The target is U6 snRNA-associated Sm-like protein LSm8.

Target sequence: MLLSELISVITNDGRNIVGILKGFDQATNIILDESHERVYSTKEGVQQIVLGLYIIRGDNISIVGELDEDLEARLDLTELRAHPLKPVIH

Starting minibinder: EELEVDGLTLSFKYHEAESPDEFAYLEFEPFKGKKGRRYRAEIIINEVDGEPSFIVAYKKEKSDSWILYPPQASLEQAKKYLELIIEQ

Modelled complex:
């Protein structure tokens, strides 16, 4: 995972947060810039909630990966349908 | 177990969730796409109460970083993202 890459994080509490990786520490706390949350549903397009500079605690991270920038440029979030993301239950 | 995708047969192993803080997932054996590149892929099953979201993740076999595709409501839709990987 490289600094300044556009990354996607799925959190343990069931959120999908997308942003530019600005830093991380040994505990895997992640700092994202220009970030937003994506909210999925089967009935309407993806809602985007602007977060800006945002810190995700390492203990709340479930999945981390990069976004495919070519796909993202072609992706129409208003037409995307998926079930709401579910929290991991501890 | 095998899945037919875009004219290729992809072998995978299903991993059930072993604790409440994990998700089940499909782990695909490394495969070669149509342009000759080798990939690893997984489909993560984010499910509670029988309504799963399917998250395709992949990387070039030697890469250190995974790429995540948007969550999908069905395995059939997730397969279309495997097709995108194969065509790369």
């Amino acid at each position: 995972m490289l600094l300044s890459e556009l990354i996607s994080v799925i959190t343990n509490d069931g959120r999908n947060i997308v942003g530019i990786l600005k830093g991380f520490d040994q505990a895997t706390n992640i700092i994202l810039d220009e970030s937003h949350e994506r909210v999925y549903s089967t009935k309407e397009g993806v809602q985007q909630i602007v977060l800006g500079l945002y810190i995700i605690r390492g203990d709340n991270i479930s999945i981390v990966g990069e976004l495919d920038e070519d796909l993202e440029a072609r992706l129409d979030l208003t037409e995307l349908r998926a079930h709401p993301l579910k929290p991991v239950i501890h | 177990e095998e899945l037919e995708v875009d004219g290729l047969t992809l072998s995978f192993k299903y991993h059930e969730a072993e604790s409440p803080d994990e998700f089940a997932y499909l782990e695909f054996e490394p495969f070669k796409g149509k342009k000759g590149r080798r990939y690893r892929a997984e489909i993560i099953i984010n499910e509670v109460d029988g309504e799963p979201s399917f998250i395709v993740a992949y990387k070039k076999e030697k890469s250190d970083s995974w790429i995540l595709y948007p969550p999908q409501a069905s395995l059939e839709q997730a397969k279309k993202y495997l097709e995108l990987i194969i065509e790369q």

All structures and outcomes here are computed from a structural model, so they are plausible but untested by experiment.

Problem: The starting minibinder is the first working design. Its I67, in strand 7, rests against target D68. What does I67Y do?

Solution: Computed binding goes down sharply, so I67 stays. The tyrosine spreads over target E66, L67 and D68, but binder N46 loses its packing with target L85 and K86, and binder P52 its backbone hydrogen bond to target H83. The bulky ring may shift the binder at the expense of these other contacts.

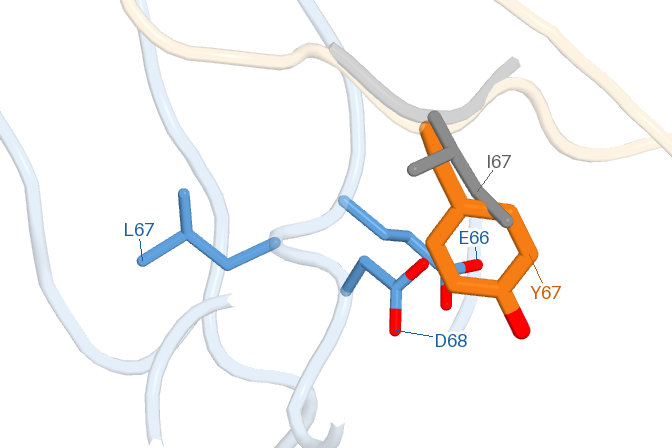
I67Y, with the old side chain gray, the new one orange, and target E66, L67 and D68 blue. The close-ups each come from a single predicted structure, whose polar contacts are dashed; the description keeps to bonds found in a majority of the models.

Problem: In strand 6, binder E51 lies against target H83, while binder S53 hydrogen-bonds to that histidine's backbone. How does a candidate with E51I and S53D fare?

Solution: It is strongly disfavored by the calculation and is dropped. D53 adds a hydrogen bond to the histidine, but binder P52 loses its own, and binder L68 and P71 part from target S8 and L85, respectively. Moving a negative charge along the strand may unsettle the fit, though either mutation could be responsible.

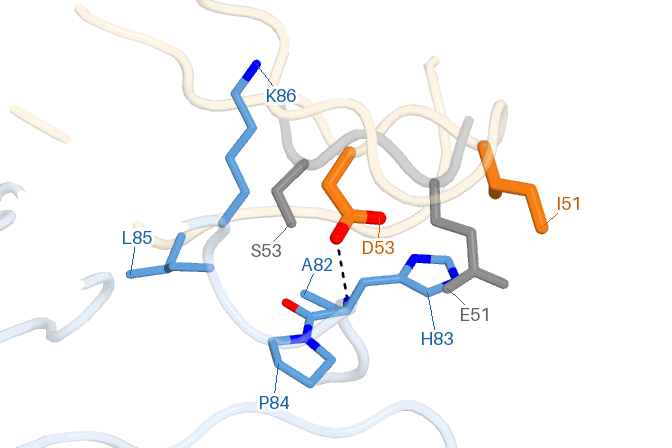
E51I and S53D beside target A82 through K86.

Problem: Binder V48, in strand 5, touches target K86. What happens when V48E puts an acid beside this lysine?

Solution: Computed binding is about the same, and V48 remains. Glutamate touches the lysine without forming a salt bridge, so its carbon stem probably just stands in for valine.

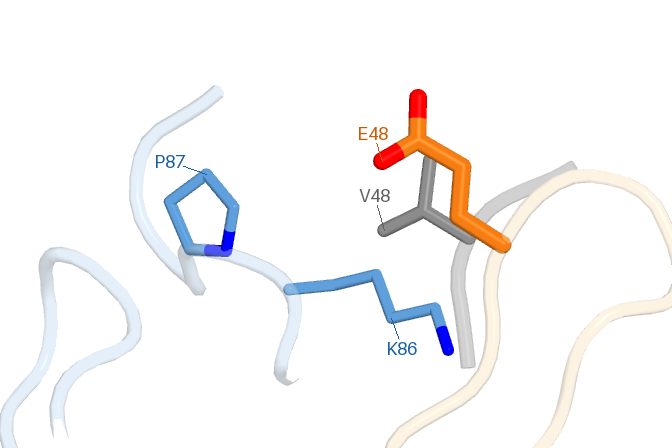
V48E beside target K86 and P87.

Problem: Binder F23 reaches from a loop to target V88. What follows from F23I?

Solution: The calculation is indifferent, and F23 is retained. Isoleucine also meets target V88, suggesting that this nonpolar contact does not require an aromatic ring.

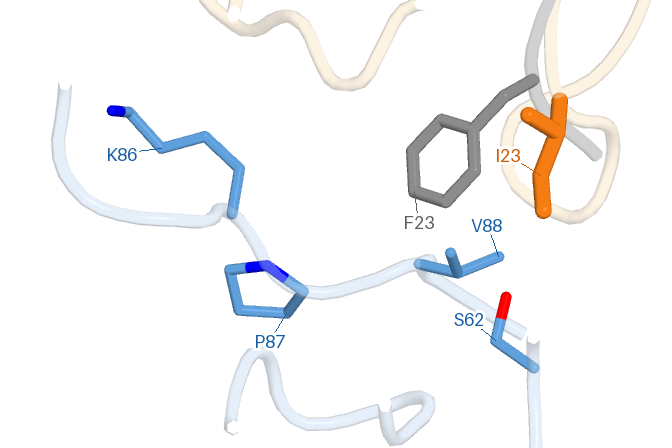
F23I with target S62, K86, P87 and V88.

Problem: Binder A73, in a loop, only grazes target R81, A82 and H83. What does the added hydroxyl of A73S do?

Solution: Predicted binding hardly moves, so A73 stays. Serine hydrogen-bonds to the backbone of target H83, and binder F23 gains contact with target S62. The new bond may only repay the cost of taking polar groups away from water.

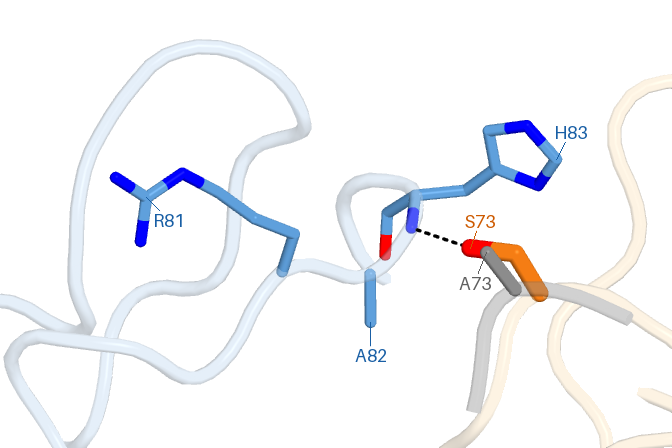
A73S beside target R81, A82 and H83.

Problem: Binder L68, in strand 7, nestles among target S8, I63, V64 and G65, and its backbone pairs with that of target E66. How does the isomer swap L68I fare?

Solution: It is predicted to diminish binding and is set aside. The backbone hydrogen bond survives, but contact with target S8 disappears. Isoleucine branches closer to the backbone and probably fills this site less completely.

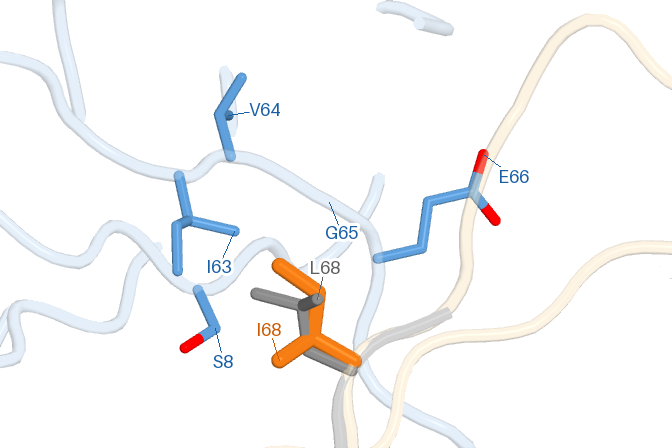
L68I with target S8 and I63 through E66.

Problem: Binder L84, in helix 1, lightly brushes target L71. What if L84D accompanies L68I, at the leucine facing target S8 and I63 through E66?

Solution: This candidate is predicted to bind much more weakly, so both leucines remain. I68 again misses target S8, and D84 sits near the negatively charged target D68. Since L68I alone costs less, the aspartate seems to add a penalty, plausibly through repulsion.

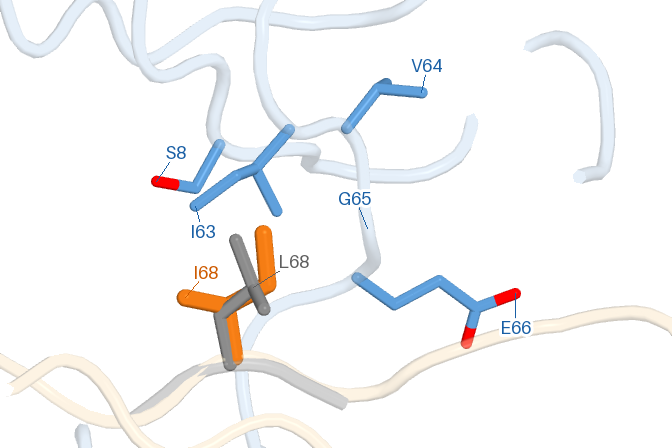
L68I in the paired candidate, with target S8 and I63 through E66.

Problem: Binder E51 leans on target H83. What is the effect of making it nonpolar with E51L alone?

Solution: The mutation is computed to be unfavorable and is not kept. Leucine still touches the histidine, while binder L68 loses target V64 and binder P20 gains packing with target I89. These shifts explain little; the glutamate's charge may suit the nearby target K86.

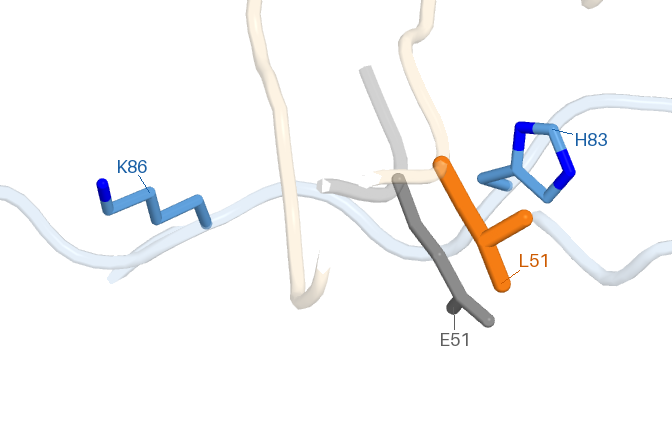
E51L beside target H83 and K86.

Problem: Binder L68 covers target S8 and I63 through G65, and binder L84 skims target L71. What comes of L68R with L84V?

Solution: The pair is heavily disfavored by the calculation and is discarded. The model cannot place this candidate reliably, so its contacts are unknown. A long, charged arginine probably suits the snug leucine site poorly, but the valine's share cannot be separated.

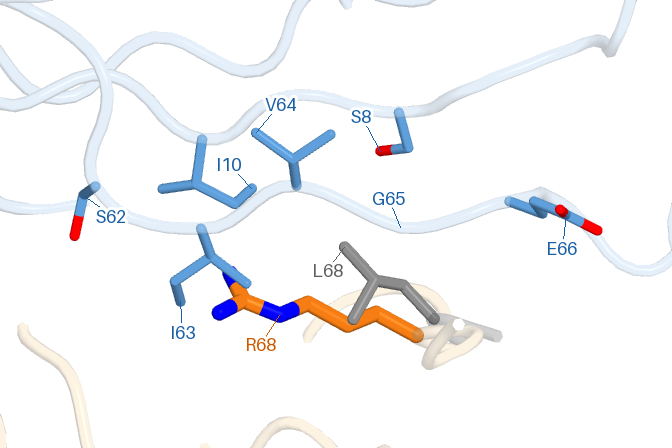
L68R, overlaid on the working design's pose, with target S8, I10 and S62 through E66.

Problem: Binder D21, in a loop, has only glancing contact with target V88, I89 and H90, while binder V48 meets target K86. What do D21L and V48E do together?

Solution: Computed binding stays level, and neither is adopted. L21 settles against target V88 and H90, and E48 keeps the lysine contact, but binder S65 loses its hydrogen bond to the backbone of target M1. Packing at the end of the target chain may be worth little, or the changes may cancel.

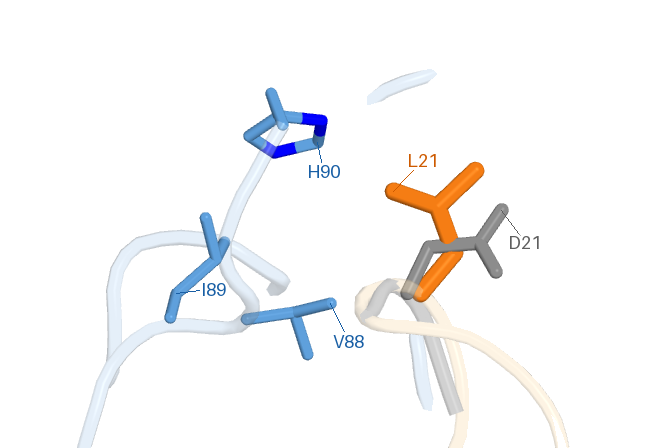
D21L beside target V88, I89 and H90.

Problem: Binder Q72, in a loop, sits at the fringe of target L80 and A82, much as binder D21 does at target V88 through H90. How does D21N with Q72V fare?

Solution: The pair is predicted to boost binding, and this candidate becomes the working design. N21 only brushes target V88 and I89, and V72 only brushes target L80 through A82. Binder Y58 gains a hydrogen bond to target D68, but that also appears with I67Y and V48E, which bring no benefit. The contacts do not explain the gain, and neither mutation can be credited alone.

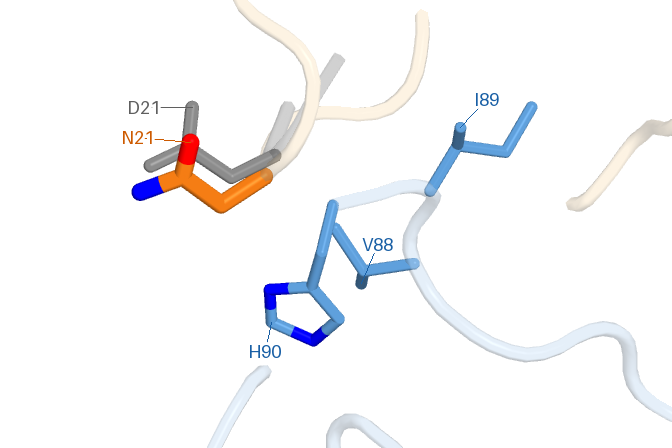
D21N beside target V88, I89 and H90.

Problem: In this working design, binder F23 touches target K86 and V88, and binder S65, in a loop, hydrogen-bonds to target E66. What results from F23L and S65K?

Solution: Predicted binding is essentially unchanged, so neither is carried forward. L23 keeps only target V88, while K65 trades the hydrogen bond for packing against target E66 and a salt bridge with target E5. The gains may simply offset the losses.

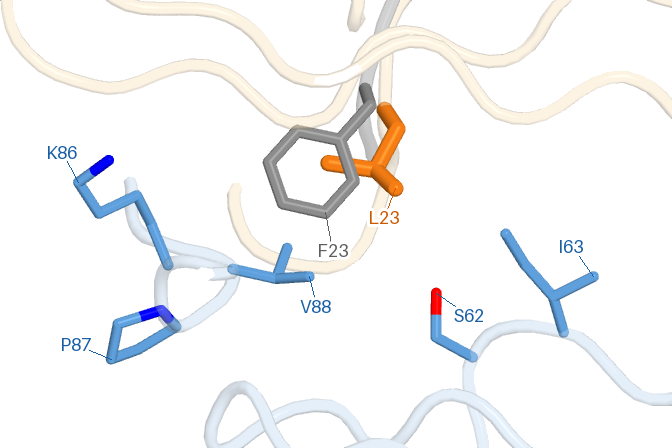
F23L with target S62, I63 and K86 through V88.

Problem: Binder V48 contacts target K86, and binder A73 lies just within reach of target R81 through H83. What about V48E with A73M?

Solution: The combination is computed to be neutral, and the working design stands. E48 keeps the lysine contact, and methionine stretches across target T42, R81, A82 and H83. Binder N21 also bonds to target H90. The cost of immobilizing a flexible methionine may cancel the added contact.

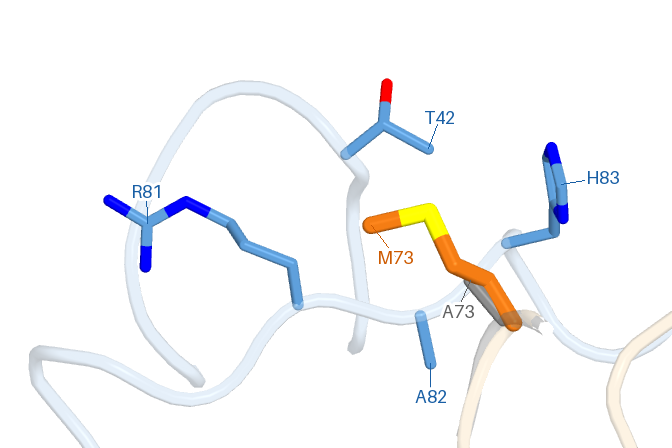
A73M with target T42, R81, A82 and H83.

Problem: Binder P52, in strand 6, hydrogen-bonds through its backbone to target H83. What does P52A do?

Solution: Computed binding goes up, and P52A joins D21N and Q72V in the working design. Alanine preserves the bond, while binder E51 exchanges a backbone hydrogen bond to target K86 for packing and a salt bridge with it. Binder P20 also gains packing with target I89. Proline restricts the backbone and often fits strands poorly, so its removal may let the neighboring glutamate approach the lysine.

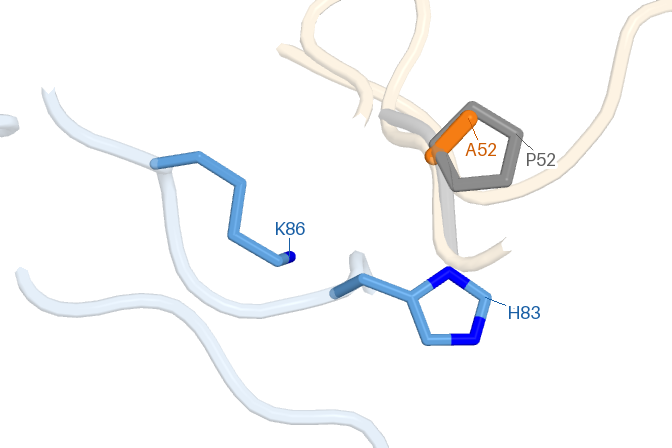
P52A beside target H83 and K86.

Problem: Binder I44, in strand 5, meets target I63, and binder I67 now lies against target E66 and D68. How do I44F and I67V fare together?

Solution: This candidate is predicted to bind more weakly and is dropped. F44 still meets target I63, but the shorter V67 keeps only target D68. Binder F23 gains target I10, S62 and I63, while binder E51 loses its packing with target K86. Either mutation could account for the decline.

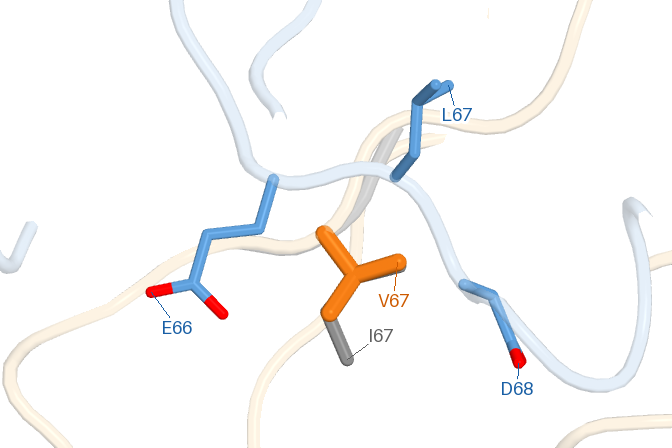
I67V beside target E66, L67 and D68.

Problem: What if I44F, at the contact with target I63, is paired instead with A73M, at the edge of target R81 through H83?

Solution: Computed binding goes down, and neither is kept. F44 touches target I63 and M73 covers target R81 through H83. Binder F23 and E51 change contacts as in the previous candidate, and binder P20 loses its backbone bond to target I89. The recurring pattern casts suspicion on the shared phenylalanine.

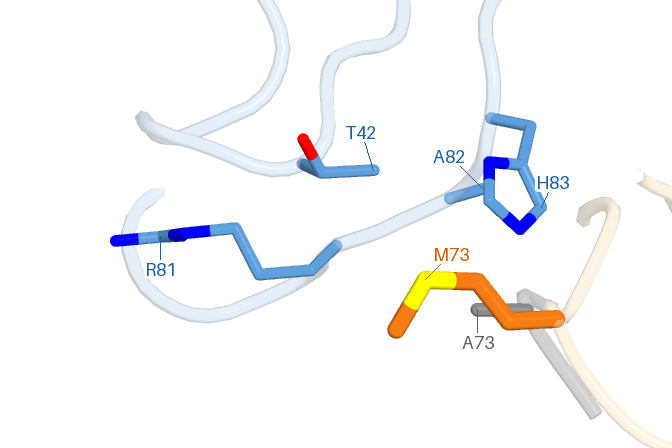
A73M near target T42 and R81 through H83.

Problem: How does I44F fare alone, replacing the isoleucine that rests on target I63?

Solution: It is disfavored by the calculation, so I44 stays. The ring keeps that contact, and binder F23 again gains target I10, S62 and I63, but binder E51 and L68 lose packing with target K86 and V64, respectively. The extra bulk probably disturbs the surrounding fit, which could also explain both preceding results.

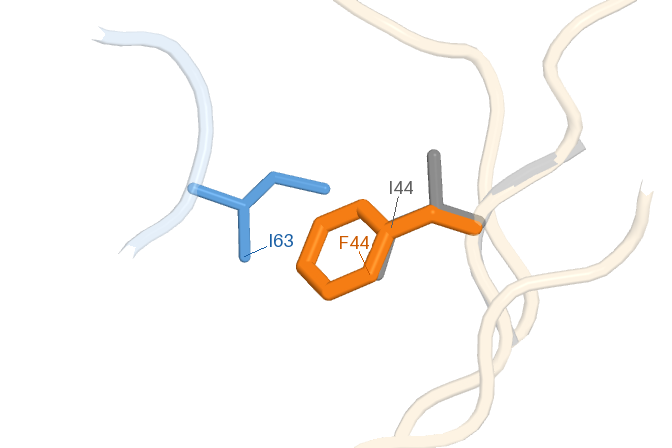
I44F beside target I63.

Problem: Binder Y81, in helix 1, now only skims target L71 and L80, as binder A73 does target R81 through H83. What follows from A73M with Y81V?

Solution: The pair is predicted to diminish binding and is set aside. M73 reaches target T42 and R81 through H83, but V81 has no lasting contact with the target. Binder Y69 gains target L75 while losing its hydrogen bond and packing with target D68. The ring of Y81 may help position Y69, although Y81V is not tested alone.

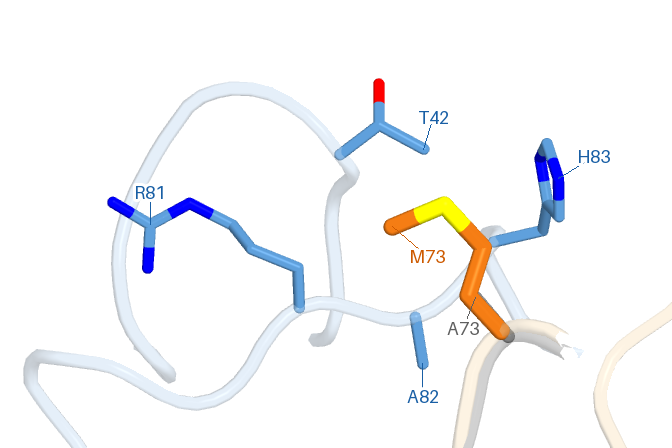
A73M alongside target T42, R81, A82 and H83.

Problem: Binder V48 still touches target K86, which now forms a salt bridge with binder E51. What does V48E do in this setting?

Solution: Computed binding holds steady, and V48 remains. Glutamate again lies against the lysine without a salt bridge, suggesting that contact matters more than charge here.

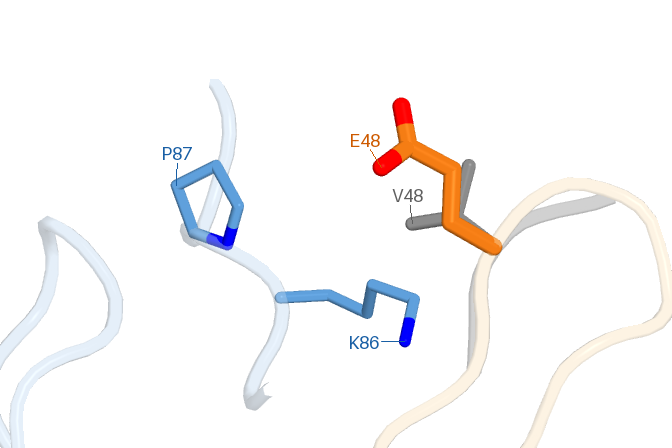
V48E with target K86 and P87.

The best design overall carries D21N, P52A and Q72V. It is predicted to bind far more tightly than the starting minibinder, and its interface is modelled with confidence.

Final sequence: EELEVDGLTLSFKYHEAESPNEFAYLEFEPFKGKKGRRYRAEIIINEVDGEASFIVAYKKEKSDSWILYPPVASLEQAKKYLELIIEQ

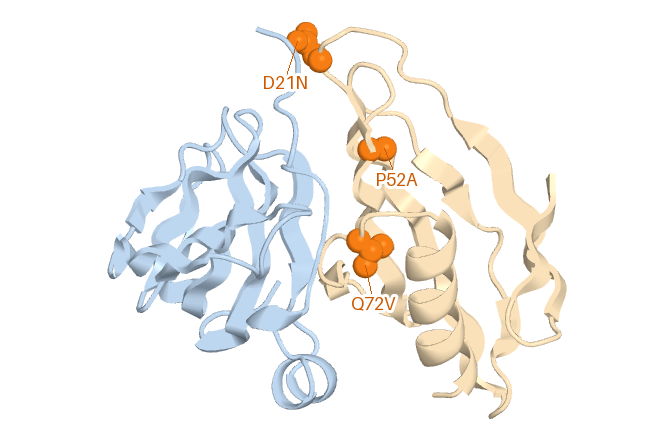
The final complex, with the target pale blue, the binder pale orange, and the side chains from D21N, P52A and Q72V as orange spheres.

The predictions favor a binder that engages both the target's strand from I63 to E66 and its tail from H83 to I89. At the strand, binder W66 and L68 make backbone hydrogen bonds to target E66, with medium-sized aliphatic side chains around them: leucine at 68, and isoleucine at 44, 55 and 67. Binder Y69 adds a ring and a hydrogen bond at target D68, while binder P70 and P71 offer nonpolar surface to target L75, Y40 and L85.

Along the tail, binder P20, N46, A52 and S53 supply hydrogen bonds. The calculation prefers alanine to proline at binder position 52, next to a glutamate at 51 that can pair with target K86, and it favors N21 and V72 together for unclear reasons. Binder positions 23, 48 and 73 tolerate some substitution, but extra contacts there bring no predicted gain. The predictions argue against aromatic bulk at binder positions 44 and 67, replacing L68, and a nonpolar residue at 51. On the less direct evidence of paired mutations, they also discourage an acid at 84, near target D68, and a small side chain at 81.